The target is a proteinase inhibitor from Bacillaceae: MKSILLGLLTFSIFFMAGCTNGNQGDGPIEDELFRREAFIEVNGNGYELKRGGYRWETRLKSGQTRVEMTDHASPFQMASSMEAIKLEPNQQVKIRIDGDPKIEVYDWNEGGRGNKYELSHIQFVAPANKGEYIFEVFSKWKNGEASYTFVVDVQ

We start from this 66-residue minibinder: VRRFTFPNGVRVELDGRHAHITLPADVAIPADDDDPLADRLRFTFDAAGRLVEAQIGRRRFRPRRQ

Predicted complex (target, then binder):
Amino acid sequence: MKSILLGLLTFSIFFMAGCTNGNQGDGPIEDELFRREAFIEVNGNGYELKRGGYRWETRLKSGQTRVEMTDHASPFQMASSMEAIKLEPNQQVKIRIDGDPKIEVYDWNEGGRGNKYELSHIQFVAPANKGEYIFEVFSKWKNGEASYTFVVDVQ
Amino acid sequence: VRRFTFPNGVRVELDGRHAHITLPADVAIPADDDDPLADRLRFTFDAAGRLVEAQIGRRRFRPRRQ
């Protein structure tokens, strides 16, 4: 029984000293979609939005370009698995999305996008009429776009 | 709109953030509701814009070599 395994201390480190790191292989130069989360704030409480369909383009260090997408359900289809966030009529809803995208807000019904909501300072006003609403926050950055969904119950 | 056909008959049509994927009857993409990558699509292009690889879920598809 030898501790030759200690030889794995060969680990010793063979120094890639000089090698800075890197994104090894075809790692991205800027791959920020995985970090592009979206939230709303209502009465000081934050709620994470569910990301739906997206398209994101990343330039790799090899010079190749990677395009990622998801096979996605619509906001209406996604809503069936989501809990509704309780809101009061006309409540202000703040939106926070990493990377300062351009943003559009729509509600949804089975037939598709319904009303578009006006934004002021990255906020919009919840509907006045009571009921359940499915919202889409559609966001565009230089390198891509994503759709985010949340469901509310205006009471 | 960009269209790609692979040697095994899989077809992919890309249109903005939408992809339409047609699978021949003898090609299966395993579906696993617990796999976070099951519905991810990833396409890699060379500098000339030619498709180098497509990933549909965890399956990889490459165009026929020239």

The site centres on a target strand running from Gly63 to His72, where hydrophobic Val67 and Met69 sit among charged Arg66, Glu68 and Asp71. The binder's fourth strand lies alongside it, joined by backbone hydrogen bonds. All the structures we discuss are modelled, and the effects on binding are estimates that no experiment has tested.

## Design 1

We begin with R17E, A19L, R42L and F43V, which together are computed to be unfavorable. In the starting binder, Arg17 and Arg42 form salt bridges with target Glu145 and Glu68, respectively, while Ala19 and Phe43 rest against target Met69. The variant cannot be placed reliably. Losing the charge pairs may matter, but we cannot separate the four substitutions. The start remains our incumbent, the best design so far.

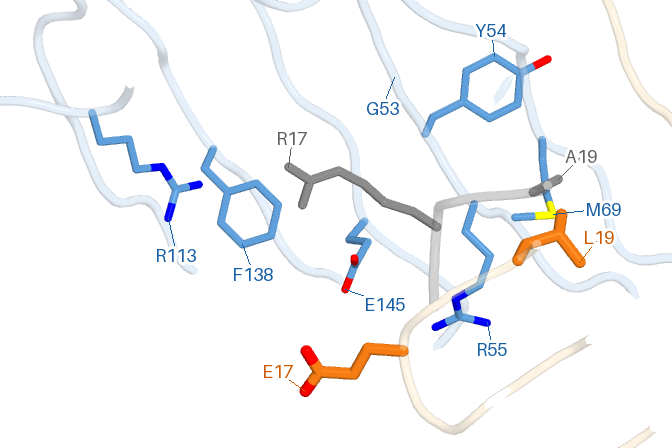
R17E and A19L are overlaid on the earlier pose near target Met69 and Glu145, with old side chains gray, new ones orange and target residues blue. Each close-up shows one of several predicted models, with close polar atoms joined by dashes; the text goes by what most predictions agree on, which may be fewer bonds.

## Design 2

With F43I and A47E, the binder is less likely to bind, by the model. A branched side chain replaces the ring against target Met69, and a loop gains an acid near target Gly63. No dependable pose emerges, and either change could be responsible.

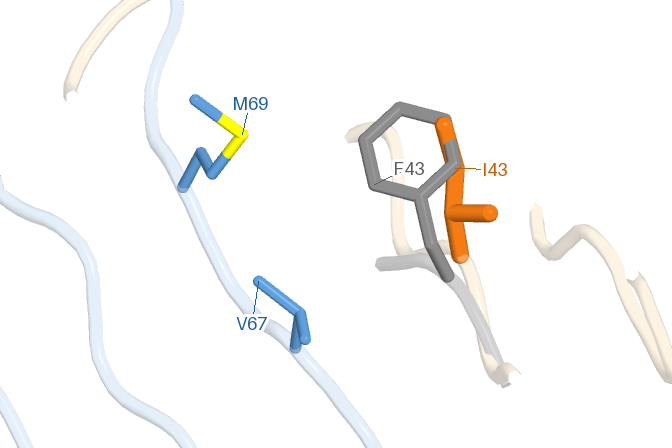
F43I is overlaid on the earlier pose beside target Val67 and Met69.

## Design 3

Next come A19I, D39I, L41K and V52T, a set expected to enhance affinity. Binder Lys41 keeps leucine's backbone bond and packing with target Met69 and adds a salt bridge to target Asp71. Lysine can do both because its charge sits at the end of a long hydrocarbon chain.

Binder Ile39 keeps the backbone pairing with that same aspartate while removing a potentially repulsive acid. On the third strand, position 19 trades target Met69 for Val67, while binder Thr52 stays peripheral. The pose shifts, bringing hydrogen bonds from binder Asp35 and Leu37 to target His72 and Ala73. We carry all four substitutions forward, with the credit shared.

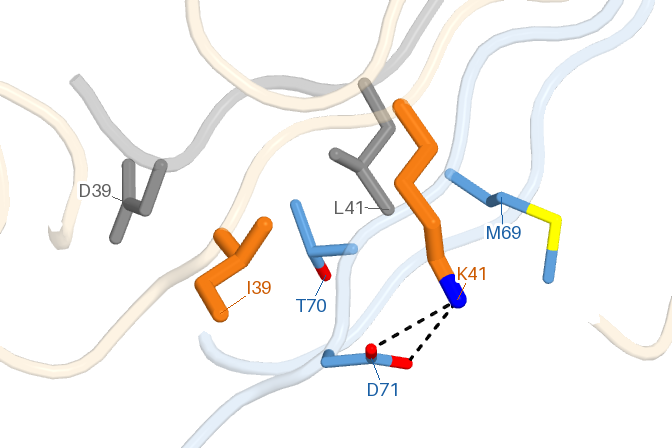
L41K and D39I appear with target Met69, Thr70 and Asp71.

## Design 4

R40Q and R42Q are expected to reduce affinity sharply. In the incumbent, both arginines reach from the fourth strand to form salt bridges with target Glu68. Neutral glutamines cannot replace that attraction, which may be why the model finds no convincing arrangement.

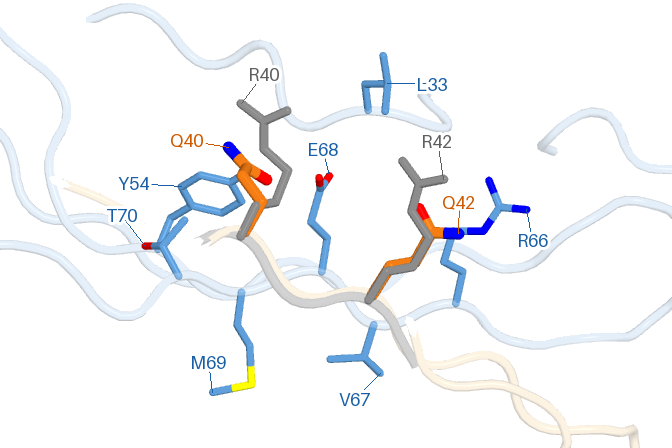
R40Q and R42Q are overlaid on the earlier pose near target Arg66 and Glu68.

## Design 5

The single substitution I56V is computed to be favorable, and joins the incumbent. Neither side chain at this fifth-strand position makes a lasting target contact. The pose moves, and binder Arg40 and Phe45 lose their packing against target Glu68 and Val67, so the contacts do not explain the gain.

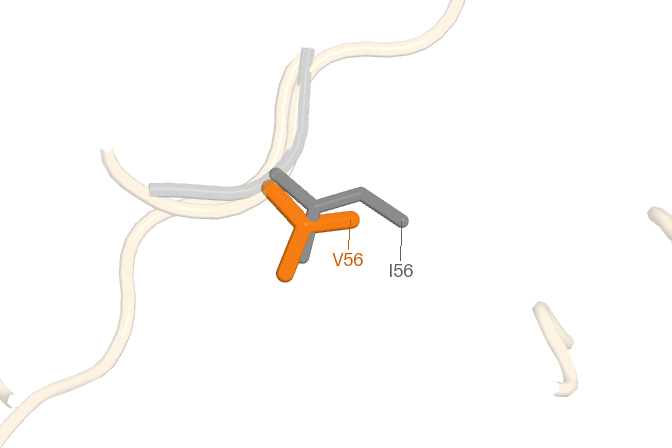
I56V is shown with the old binder laid onto the new pose and no target residue nearby.

## Design 6

Now take I39A, which makes binding much less likely, by the model. Binder Ile39 pairs with target Asp71 through its backbone. Alanine could do that too, yet no reliable pose results. Perhaps isoleucine's preference for strand geometry helps hold this segment in shape. We keep it.

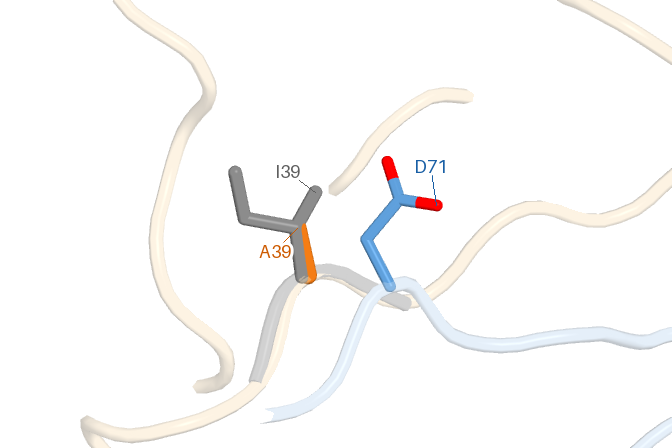
I39A is shown beside target Asp71.

## Design 7

F43Y leaves predicted affinity about where it was. Both rings lie against target Met69, and the backbone bond to target Val67 persists. The extra hydroxyl seems to add little, and the incumbent retains Phe43.

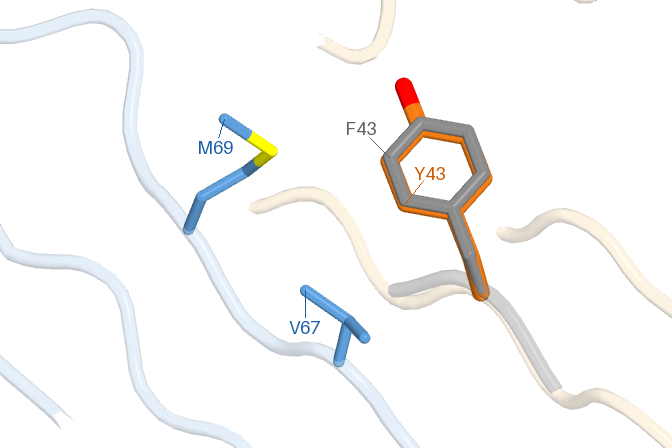
F43Y appears with target Val67 and Met69.

## Design 8

Combining L37W with K41V is computed to be strongly unfavorable. The loop tryptophan keeps leucine's contacts with target Ala73 and Met78 and adds His72 and Gln77. Binder Val41, however, loses the salt bridge to target Asp71 and the packing on Met69, and the pose shifts. Those losses may outweigh the broader loop contact, although tryptophan is never tried alone. Neither substitution is kept.

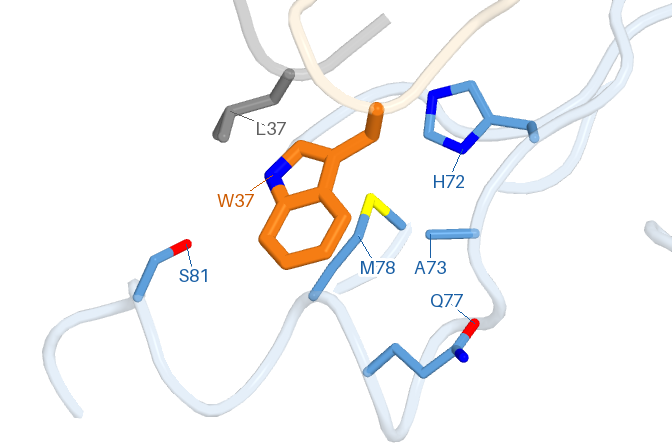
L37W is shown near target His72, Ala73, Gln77 and Met78, with the old binder laid onto the new pose.

## Design 9

With F6L and V27I, the binder is more likely to bind, by the model, and both are carried forward. These positions, in the first strand and a loop, have no persistent target contact before or after. An effect on the binder's own packing is possible, but the interface offers no explanation.

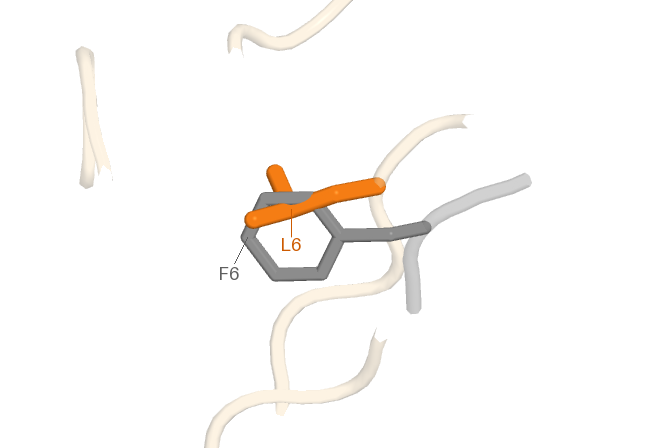
F6L is shown with no target residue close enough to draw.

## Design 10

For R42M, we expect a large reduction in affinity. Methionine still lies against target Arg66 and removes the positive charge beside it, but gives up the salt bridge and packing with target Glu68. Binder Arg40 picks up a bridge to that glutamate, apparently without making up the loss. The incumbent keeps Arg42.

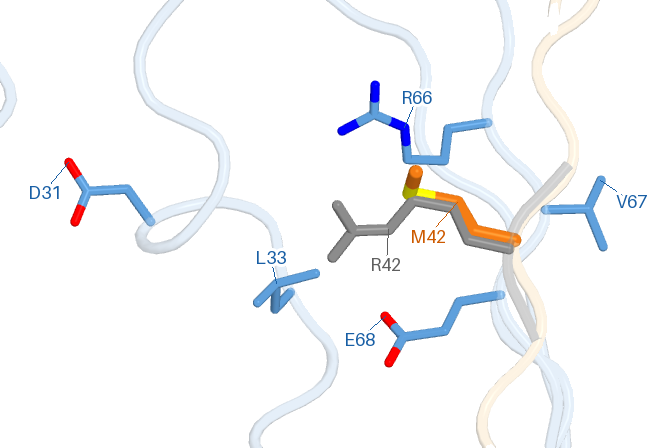
R42M appears with target Arg66, Val67 and Glu68.

## Design 11

R17K, I39L, K41Q and F43M together are computed to be highly unfavorable. The strand's backbone bonds and packing on target Met69 survive a shift in pose. But binder Gln41 lacks the salt bridge to target Asp71, and loop position 17 loses its backbone hydrogen bond with target Arg55. Either loss could contribute, and we discard the set.

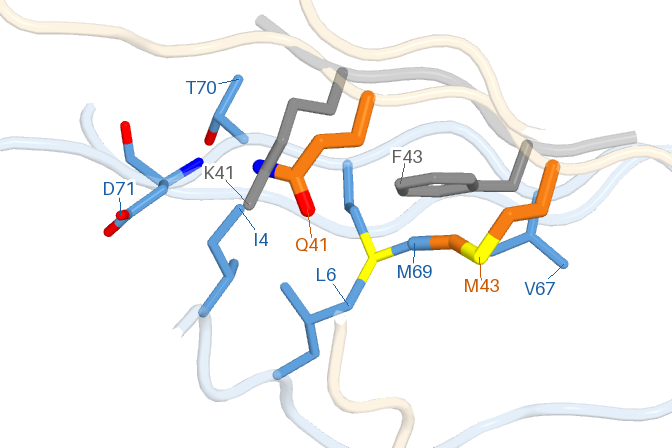
K41Q and F43M are shown with target Val67, Met69 and Asp71.

## Design 12

The pair P36G and Q55R is expected to enhance affinity, giving us a new incumbent. Neither the loop position nor the fifth-strand position steadily touches the target, before or after. As the pose adjusts, binder Asp35 exchanges a hydrogen bond to target His72 for a salt bridge with target Lys50. A flexible glycine next door might allow this, though neither substitution is isolated.

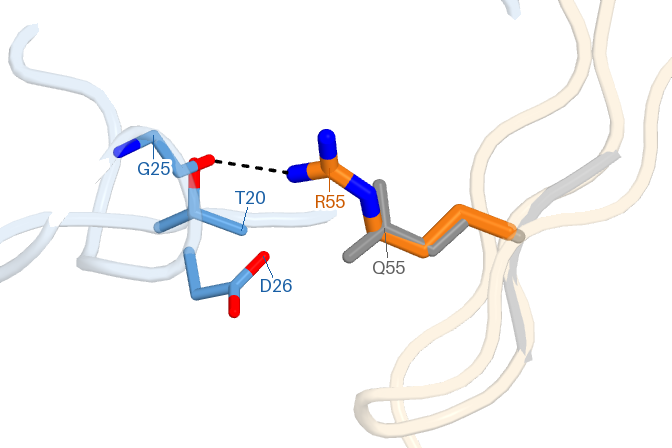
Q55R is shown near target Thr20, Gly25 and Asp26, with the old binder laid onto the new pose.

## Design 13

P63A is computed to be roughly neutral. The pose moves, but neither proline nor alanine in this binder loop engages the target, and the incumbent stands.

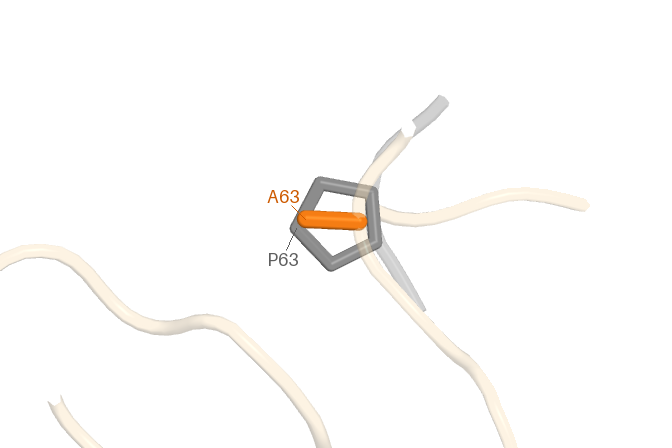
P63A is shown with the old binder laid onto the new pose and no target residue in range.

## Design 14

By the model, R40Y makes the binder far less likely to bind. Both side chains only graze target Tyr54, Met69 and Thr70, so local contacts explain little. The pose shifts and binder Leu37 loses its packing on target His72. Since Arg40 pairs with target Glu68 in some earlier poses, its charge may still help. It stays.

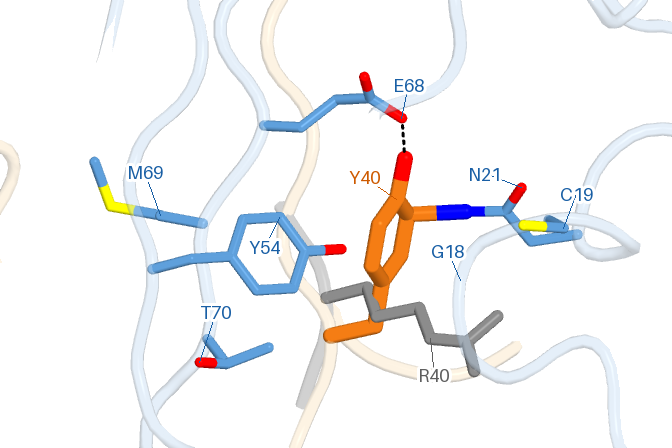
R40Y appears with target Tyr54, Glu68, Met69 and Thr70.

## Design 15

A31P with D33S brings no appreciable change in expected affinity. Both lie in a binder loop that has no steady target contact at these positions, and the new proline merely brushes target Lys2. We adopt neither.

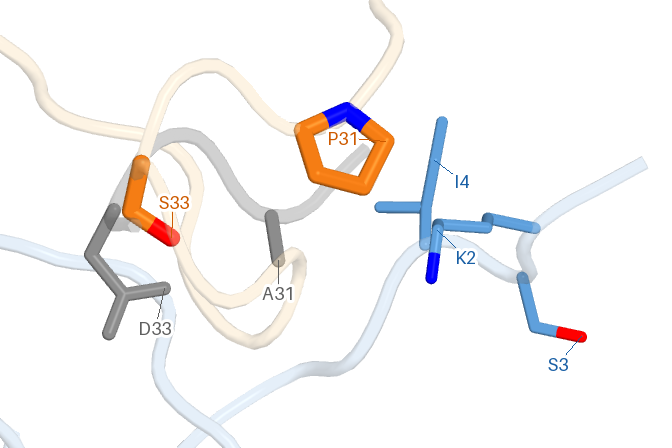
A31P and D33S are shown near target Lys2, Ser3 and Ile4.

## Design 16

K41V, this time alone, is computed to be strongly unfavorable. Valine preserves the backbone bond to target Met69 but loses the packing there and the salt bridge to target Asp71. Binder Ile19 also comes away from target Val67. Lysine's reach and charge probably both count, and we retain it.

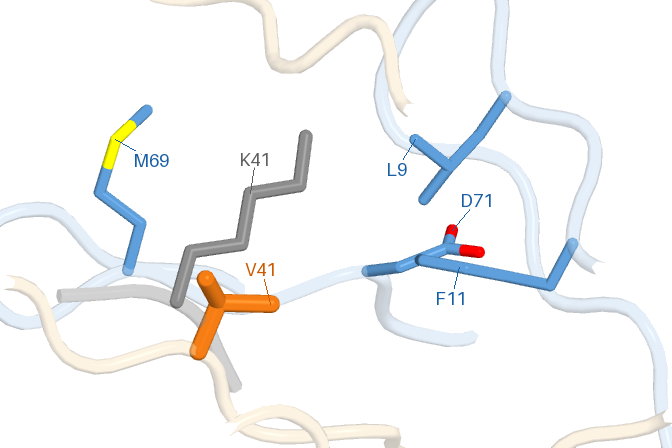
K41V appears beside target Met69 and Asp71.

## Design 17

R17K, L37F, R55W and R58I are expected to reduce affinity greatly. In the incumbent, Arg17 hydrogen-bonds to target Arg55, and Leu37 sits against target His72 and Ala73. The binder's own Arg55 and Arg58 make no lasting target contacts. Without a trustworthy pose for the variant, we cannot assign the loss, and the incumbent holds.

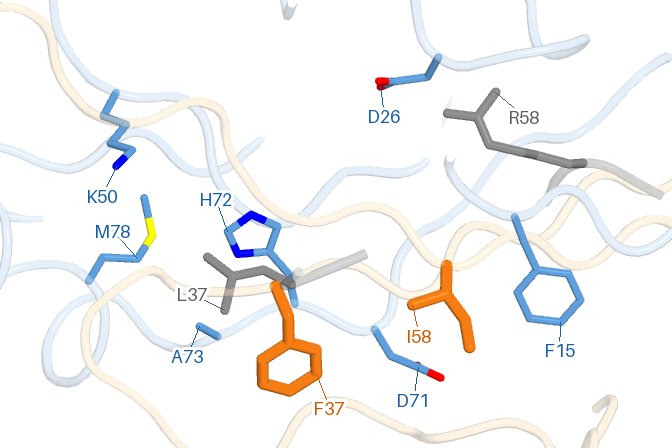
L37F and R58I are shown with target residues including Lys50, His72, Ala73 and Met78.

## What the target wants

Design 12 is the best overall, and far more likely to bind than the start, by the model. It carries F6L, A19I, V27I, P36G, D39I, L41K, V52T, Q55R and I56V.

Here is its sequence: VRRFTLPNGVRVELDGRHIHITLPADIAIPADDDDGLAIRKRFTFDAAGRLTEARVGRRRFRPRRQ

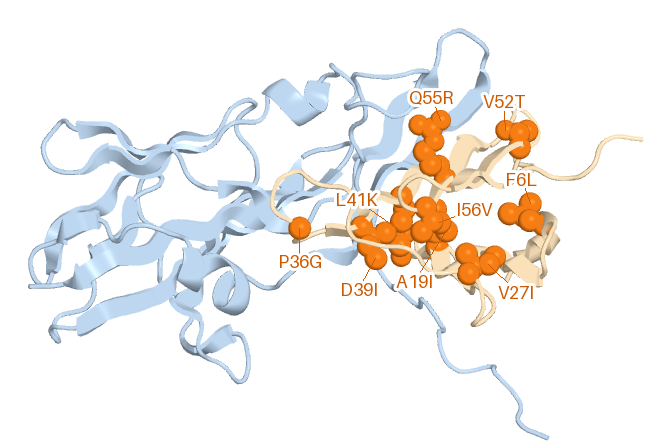
The final complex shows the target in pale blue and the binder in pale orange, with side chains that differ from the start as orange spheres.

The predictions favor a binder strand whose positions 39, 41, 43 and 45 pair with the backbone of target Asp71, Met69, Val67 and Thr65. Along it, they favor strand-forming isoleucine at 39, long, positive lysine at 41 for target Asp71 and Met69, and arginines at 40 and 42 near target Glu68. At 43, either phenylalanine or tyrosine covers target Met69.

Around that strand, binder Ile19 meets target Val67, Leu37 meets target His72 and Ala73, Asp35 reaches target Lys50, and Arg17 bonds to target Arg55, though none is tested alone. What the predictions tell us to avoid is shrinking binder position 39 to alanine or replacing the positive side chains at 40, 41 and 42 with neutral ones, even when the backbone pairing survives.